# Mutating a nanobody against an ATP-grasp domain-containing protein

The target, an ATP-grasp domain-containing protein from the Terrabacteria group: MSYKNTFILISEDSPVESAVIPMSRKEKATIASIEYELIYNNPYKYTQDDVQFQTYVIKNEIESDQLDELREQFFSKPKACFRASPLVKKYGWGIHYNEEGKVSIYEMNSRPYHQFLHSDETTILKGMRSKRK

The starting nanobody, numbered sequentially like the target: QVQLQESGGGLVQPGGSLTLSCAASGYTGVLQTMGWFRQAPGKENEGVAAIRVKSGRTTYADSVKGRFTISRDNAKDTVYLRMNSLKPEDTAIYYCASKVAVLPPFEGYDYWGQGTQVTVSS

Predicted complex (target, then binder):
């Protein structure tokens, strides 16, 4: 299940005052760095499901010729939406879903971020908090 | 923030050999595949060879199988294309490329070098 025409704001308890590019260390890519590189380089190319599946495969270093079958198995159980993404929780990137449910990211405090926040036609959600109230 | 820089292109006679190098720099830990593409005058860009970063699994275009070998030096983030038995049809600008997504070998490349010219002529 994916959102459409929706903008996920940074979390209320986000620790940053401006967007930070997640860096991938030589040893292993992080979830944040993988999500950033997939979405930032490919605005509105991938759905949330596409990014989540790719992140799973990359993070776990999976080698397979049967990616379609692996994808079906991966989604046999529910996945958290991008309200849980480290991009919104820790790195200062809002996530926008277009009419097709494909995603792009925007820096907090940027003009596009502000425009989505004040749009009458865009559904606004907040990123999940890192700490419970 | 990956940068790719090719080297090793040049002029070579038919039947000759040449090795191209591509150095990757920046935040390379997300890269899953590196590859070589080429574009001859008046033709579309085509995939030549690809290598999976972790496993070393390789894929080649049919037109270069048996003549070209892609390899990678993990310690230096460098990929190579050894080209043997070169033909005039191999004349092209050769591009190093890399990608993050796990997609078919010649699809979905995110980062591209500037290209290096290979000319095979008498």

All structures and binding effects here are computed, not measured.

## Gln32 to Arg

The nanobody's Gln32, in CDR1, rests against the target's Ile58. When Arg is introduced, predicted binding declines sharply. No reliable pose emerges, perhaps because a long, charged side chain suits this hydrophobic neighbor poorly.

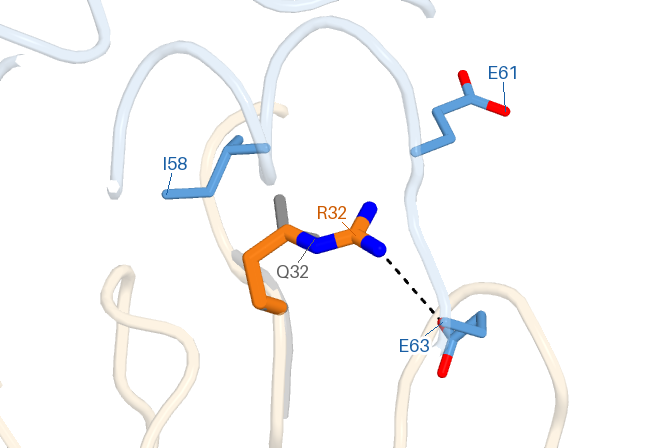
Gln32 to Arg near Ile58, Glu61 and Glu63, with the old side chain gray, the new one orange and target residues blue. The close-ups each come from a single predicted structure, whose polar contacts are dashed; the text follows the consensus of the predictions, so the two can differ.

## Ala101 to Tyr

Ala101, in CDR3, sits against the target's helical Gln54. The Tyr variant is predicted to be a much weaker binder than the working design. It finds no convincing placement, suggesting too little room for an aromatic ring.

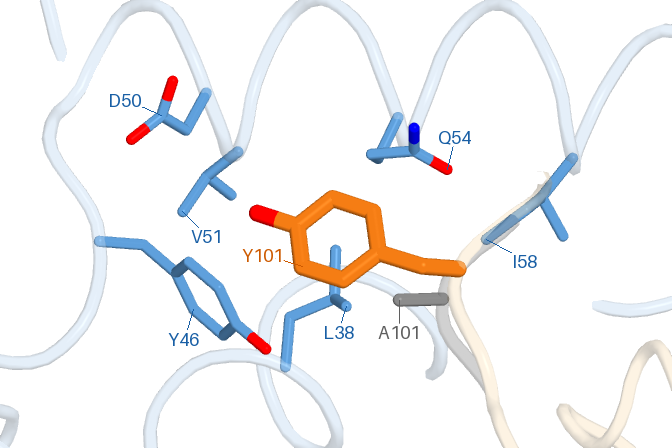
Ala101 to Tyr near the target's Leu38, Tyr46 and Gln54.

## Lys54 to Arg

Lys54, in CDR2, forms a salt bridge with Glu61 in a target loop. With Arg, the binder is expected to bind about as tightly. Arg keeps the bridge and adds packing on Glu61, so either positive side chain seems to serve. Lys stays.

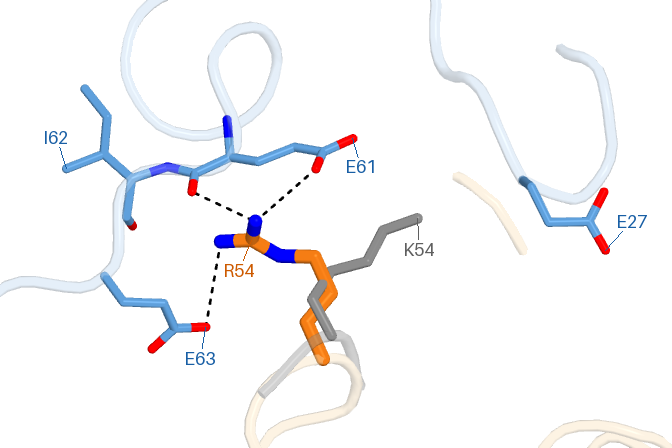
Lys54 to Arg beside the target's Glu61.

## Gly29 to Phe, Ser55 to Ile, Val102 to Asp, Asp110 to Arg

Gly29 and Ser55 only graze target loops. Val102 packs on the target's Val57 and makes a backbone hydrogen bond to Gln54, while Asp110 hydrogen-bonds to the target's Asn42. When these mutations are introduced, modelled binding falls steeply, with no dependable pose. Placing Asp against hydrophobic Val57 is one possible cause.

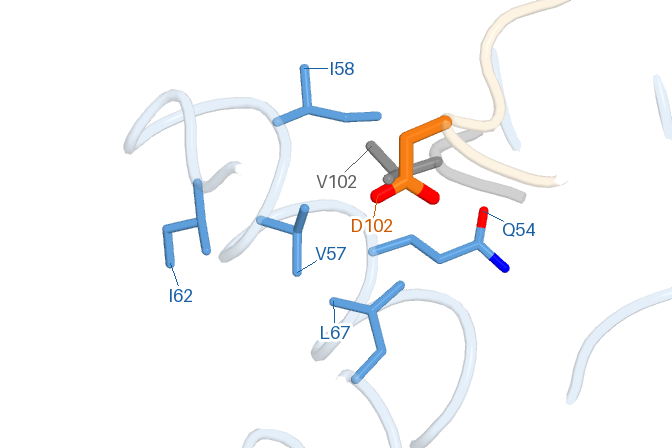
Val102 to Asp near the target's Gln54, Val57 and Ile58.

## Gly29 to Ser, Val30 to Ile, Arg52 to Val, Asp110 to Glu

Alongside positions 29 and 110, this mutant changes Val30, which lies on the target's Ser33 and Glu37, and Arg52, which pairs with its Glu63. The variant is a far weaker predicted binder. Its placement is uncertain, and no single mutation can be blamed.

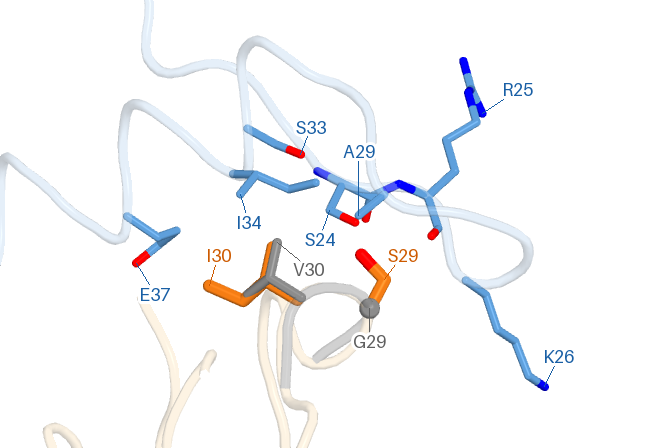
Val30 to Ile and Gly29 to Ser, laid onto the earlier pose near the target's Ser24, Ser33 and Glu37.

## Lys99 to Ala

Lys99, in CDR3, makes no lasting contact with the target. With Ala, the binder is expected to bind less tightly. Asp110 gains a salt bridge to the target's Lys45, but Val30 loses the target's Ser33, and Val100 and Tyr111 lose contacts with its Glu37. The effect looks indirect, possibly through loop shape.

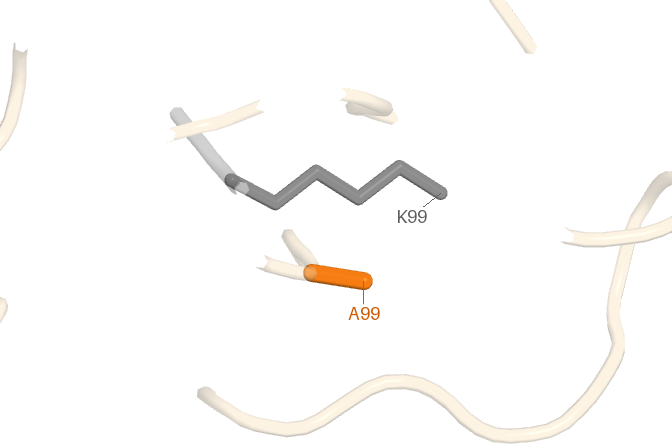
Lys99 to Ala, with no target residue close enough to draw.

## Gly108 to Asn

Gly108, in CDR3, just brushes the target's Lys45. When Asn replaces it, predicted binding drops sharply and no clear pose remains. So light a contact does not explain this; the loop may need glycine's backbone freedom.

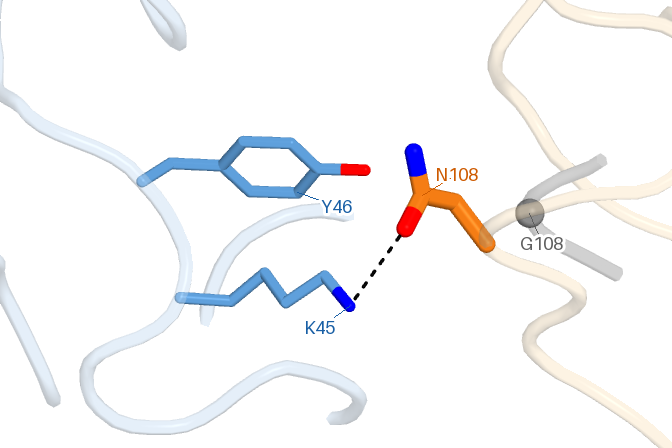
Gly108 to Asn near the target's Lys45 and Tyr46.

## Gly29 to Glu, Ser55 to Arg, Arg57 to Asp, Val100 to Trp

Gly29 and Ser55 contribute little contact, but Arg57 pairs with the target's Asp65, and Val100 packs on its Glu37 and Leu38. This variant is computed to be a much weaker binder, without a trustworthy pose. Asp57 could repel Asp65, and Trp could crowd the helix, though neither is tested alone.

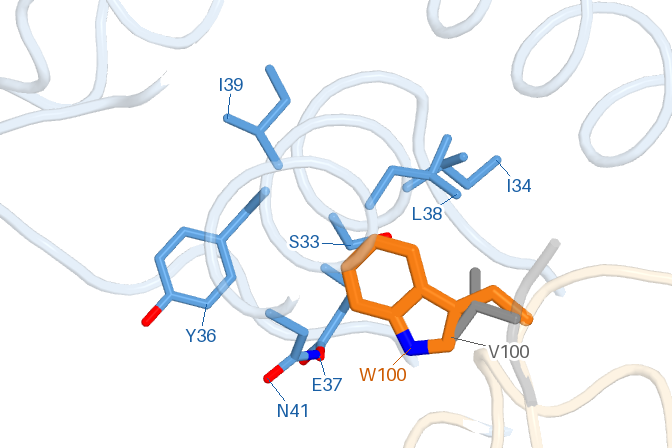
Val100 to Trp, laid onto the earlier pose near the target's Glu37 and Leu38.

## Gly29 to Asn

Gly29, in CDR1, skims the target's Ser24, Arg25 and Ala29. With Asn, the binder is expected to bind more tightly. Asn hydrogen-bonds to the backbone of the target's Ser24 and Lys26 and to the Ser24 side chain, and packs on Ser24 and Ala29. Its short amide appears well matched to this loop's polar groups. This mutant becomes the working design.

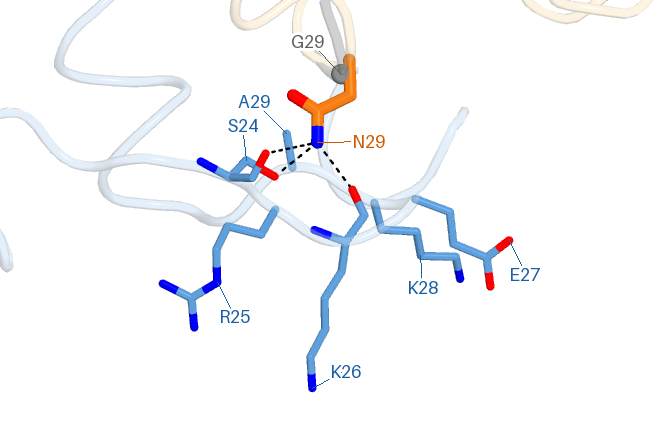
Gly29 to Asn beside the target's Ser24, Lys26 and Ala29.

## Tyr27 to Phe, Asn29 to Leu, Val102 to Pro, Gly108 to Arg

Tyr27 lies on the target's Met23, Asn29 grips the same loop, Val102 meets the target's Gln54 and Val57, and Gly108 hardly reaches Lys45. When all four change, predicted binding declines severely and the pose becomes unreliable. Leu lacks Asn's amide and Pro lacks a backbone NH, so lost hydrogen bonds may contribute.

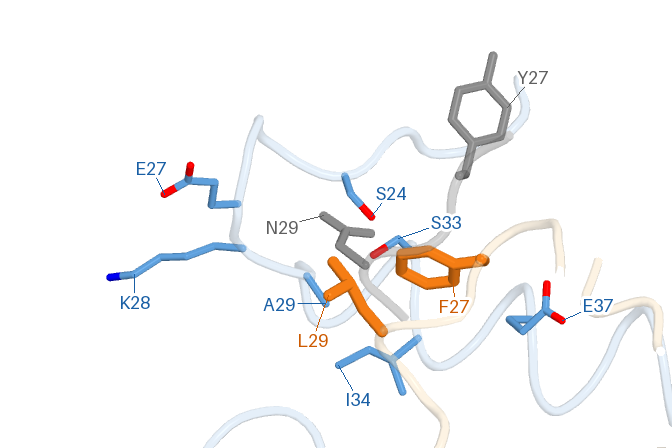
Asn29 to Leu and Tyr27 to Phe near the target's Ser24, Ala29 and Ser33.

## Asp110 to Gln

Asp110, in CDR3, packs on the target's Asn41 and hydrogen-bonds to Asn42. The Gln variant is a weaker predicted binder than the working design. Gln keeps the Asn42 bond and reaches the target's Glu37 backbone, while Tyr27 gains bonds to the target's Ser24 and Ser33. These contacts do not account for the decline.

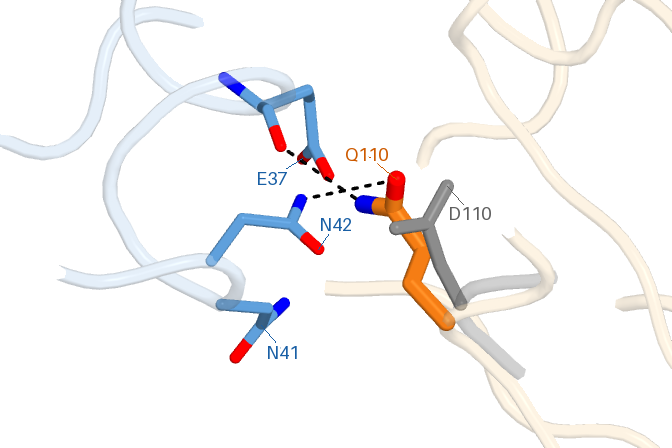
Asp110 to Gln beside the target's Glu37, Asn41 and Asn42.

## Asn29 to Pro, Val30 to Phe, Gln32 to Arg, Glu107 to Asp

Asn29 holds the target's Ser24 loop, Val30 and Gln32 rest on target helices, and Glu107 has no stable contact. With these mutations, the binder is expected to bind far less tightly. The pose shifts: Pro29 loses the loop, Phe30 lands on the target's Glu27, and Arg32 pairs with its Glu37. The new salt bridge apparently cannot offset the disruption.

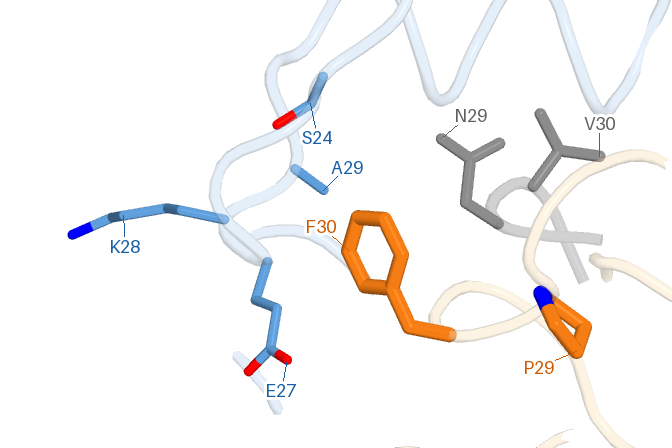
Val30 to Phe and Asn29 to Pro near the target's Ser24 and Glu27, with the old binder laid onto the new pose.

## Tyr111 to His

Tyr111, in CDR3, hydrogen-bonds to Glu37 and Asn41 on a target helix. When His is introduced, modelled binding declines. His makes only glancing contact with both, probably because it is shorter.

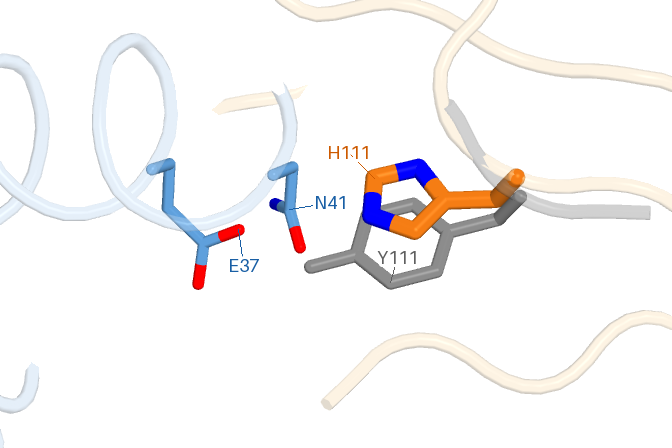
Tyr111 to His near the target's Glu37 and Asn41.

## Lys99 to Ala, with Asn29 in place

Lys99 still has no steady partner on the target. The Ala variant is predicted to be a far weaker binder than the working design. No credible pose appears, which again hints at an indirect role.

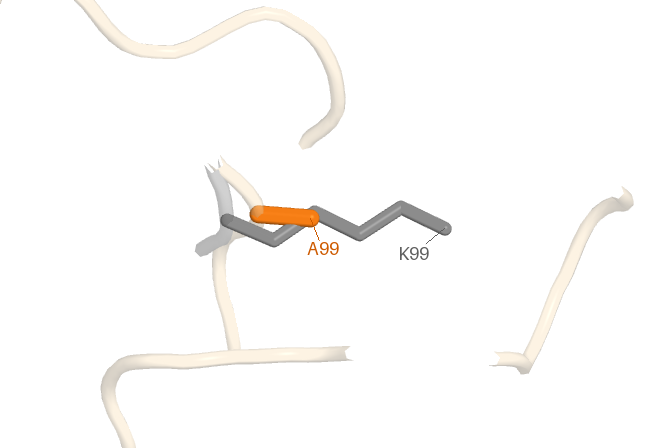
Lys99 to Ala, with no target residue near enough to show.

## Arg57 to Leu, Leu103 to Ile, Asp110 to Asn, Tyr111 to Phe

Arg57 pairs with the target's Asp65, Leu103 grazes its Tyr46 and Gln54, and Asp110 and Tyr111 bond around its Asn41. With these mutations, the binder is expected to bind about as tightly. The Asp65 salt bridge and Tyr111's hydrogen bonds disappear, but Ile103 packs on Gln54 and Asn110 bonds to the target's Asn42 and Asn41 backbone. Gains may balance losses, and the working design is unchanged.

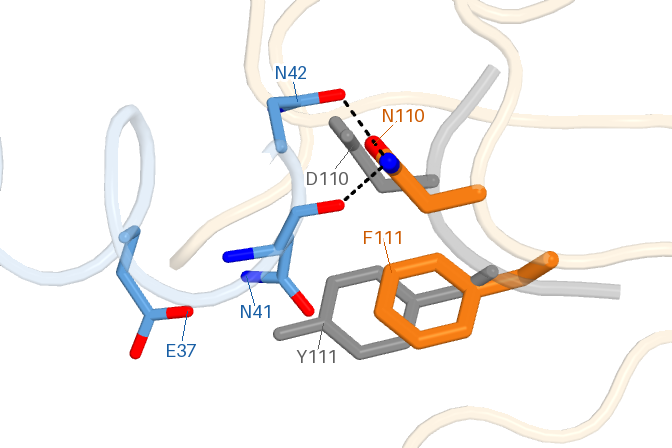
Asp110 to Asn and Tyr111 to Phe near the target's Glu37, Asn41 and Asn42.

## Lys99 to Ala, Ala101 to Pro, Pro104 to Gly, Asp110 to Gln

Within CDR3, Lys99 and Pro104 lack steady contacts, Ala101 now only skims the target's Leu38, Tyr46 and Gln54, and Asp110 meets its Asn41 and Asn42. When these mutations are introduced, predicted binding improves.

Pro101 packs on Leu38 and Gln54, and Gln110 hydrogen-bonds to the target's Glu37 and Asn42, although Arg52 loses its salt bridge to the target's Glu63. Ala99 and Gln110 each fared worse alone, so a reshaped loop may accommodate them, but no mutation can take individual credit. All four join the working design.

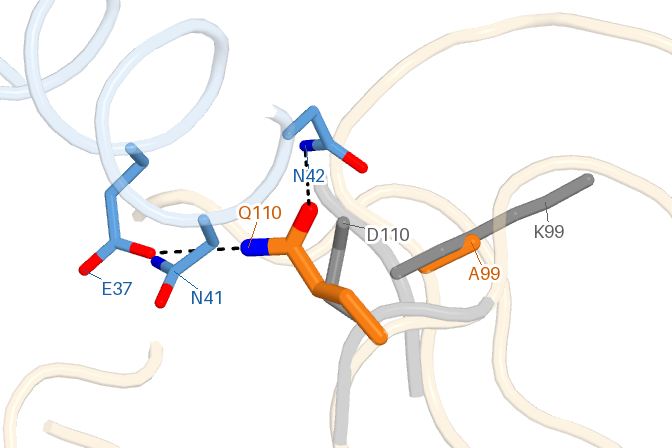
Asp110 to Gln and Lys99 to Ala, with the target's Glu37, Asn41 and Asn42.

## Val102 to Tyr

Val102 packs on the target's Val57 and makes a backbone hydrogen bond to Gln54. The Tyr variant is a much weaker predicted binder. The bond survives and Arg52 regains the target's Glu63, but the ring packs on the target's Leu67 instead of Val57. A compact side chain seems to fit better.

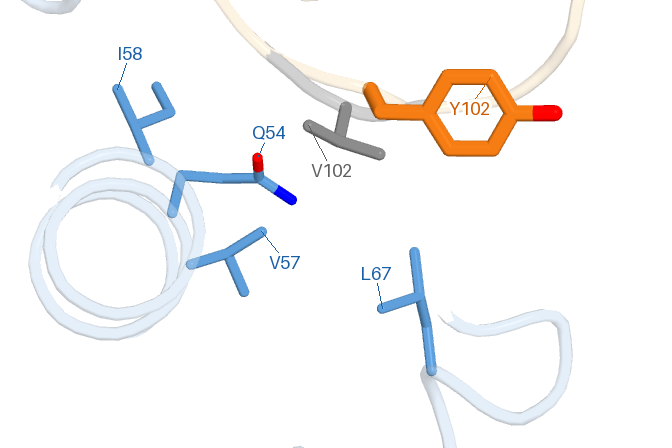
Val102 to Tyr among the target's Gln54, Val57, Ile58 and Leu67.

## Tyr27 to Arg

Tyr27, in CDR1, lies along the target's Met23, Ser24 and Arg25. With Arg, the binder is expected to bind less tightly. Arg keeps Met23, bonds to the target's Pro22 backbone and pairs with its Glu37. However, Asn29 loses its bond to the Ser24 backbone and Gln110 its bond to Glu37, suggesting that Arg disturbs neighboring contacts.

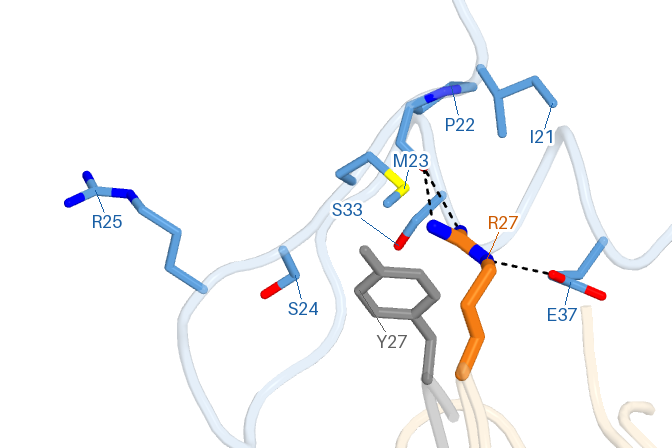
Tyr27 to Arg near the target's Pro22, Met23, Ser24 and Glu37.

## The final design

The best design carries Gly29 to Asn, Lys99 to Ala, Ala101 to Pro, Pro104 to Gly and Asp110 to Gln. It has a confidently modelled interface and is predicted to bind far better than the starting nanobody.

Its sequence: QVQLQESGGGLVQPGGSLTLSCAASGYTNVLQTMGWFRQAPGKENEGVAAIRVKSGRTTYADSVKGRFTISRDNAKDTVYLRMNSLKPEDTAIYYCASAVPVLGPFEGYQYWGQGTQVTVSS

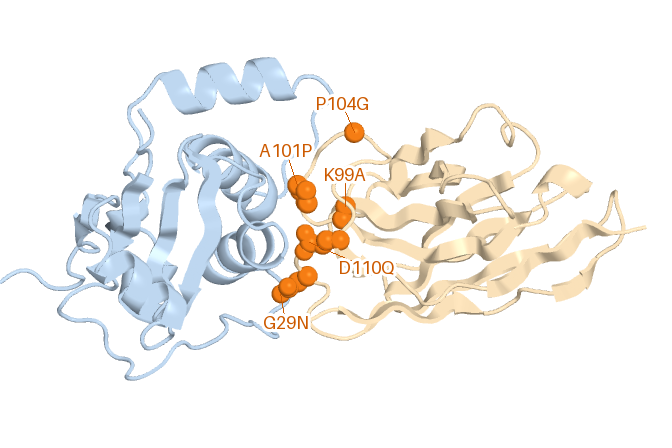
The final complex, with the target pale blue, the binder pale orange and side chains that differ from the start as orange spheres.

## What this target wants from a binder

Along the target's Met23 to Ala29 loop, the predictions favor a binder with Tyr27 for packing and Asn29 for hydrogen bonds, the only improvement traced to a single mutation.

On the target's helices, they favor compact, nonpolar binder side chains: Val30 against Glu37, Val100 and Pro101 against Leu38, and Val102 against Val57. Neutral Gln32 suits the target's Ile58. Nearby, the binder's Tyr111 and Gln110 hydrogen-bond to the target's Glu37, and Gln110 also to Asn42, though Gln is favored only with the accompanying CDR3 mutations.

The target's Glu61 accepts Lys or Arg at binder position 54. Its Asp65 pairs with the binder's Arg57, although that bridge appears replaceable in combination with other changes.

The predictions discourage Tyr at binder positions 101 and 102, Arg at 27 and 32, His at 111, Asn at 108, and Ala at 99 on its own. A new salt bridge is not enough if the surrounding fit suffers.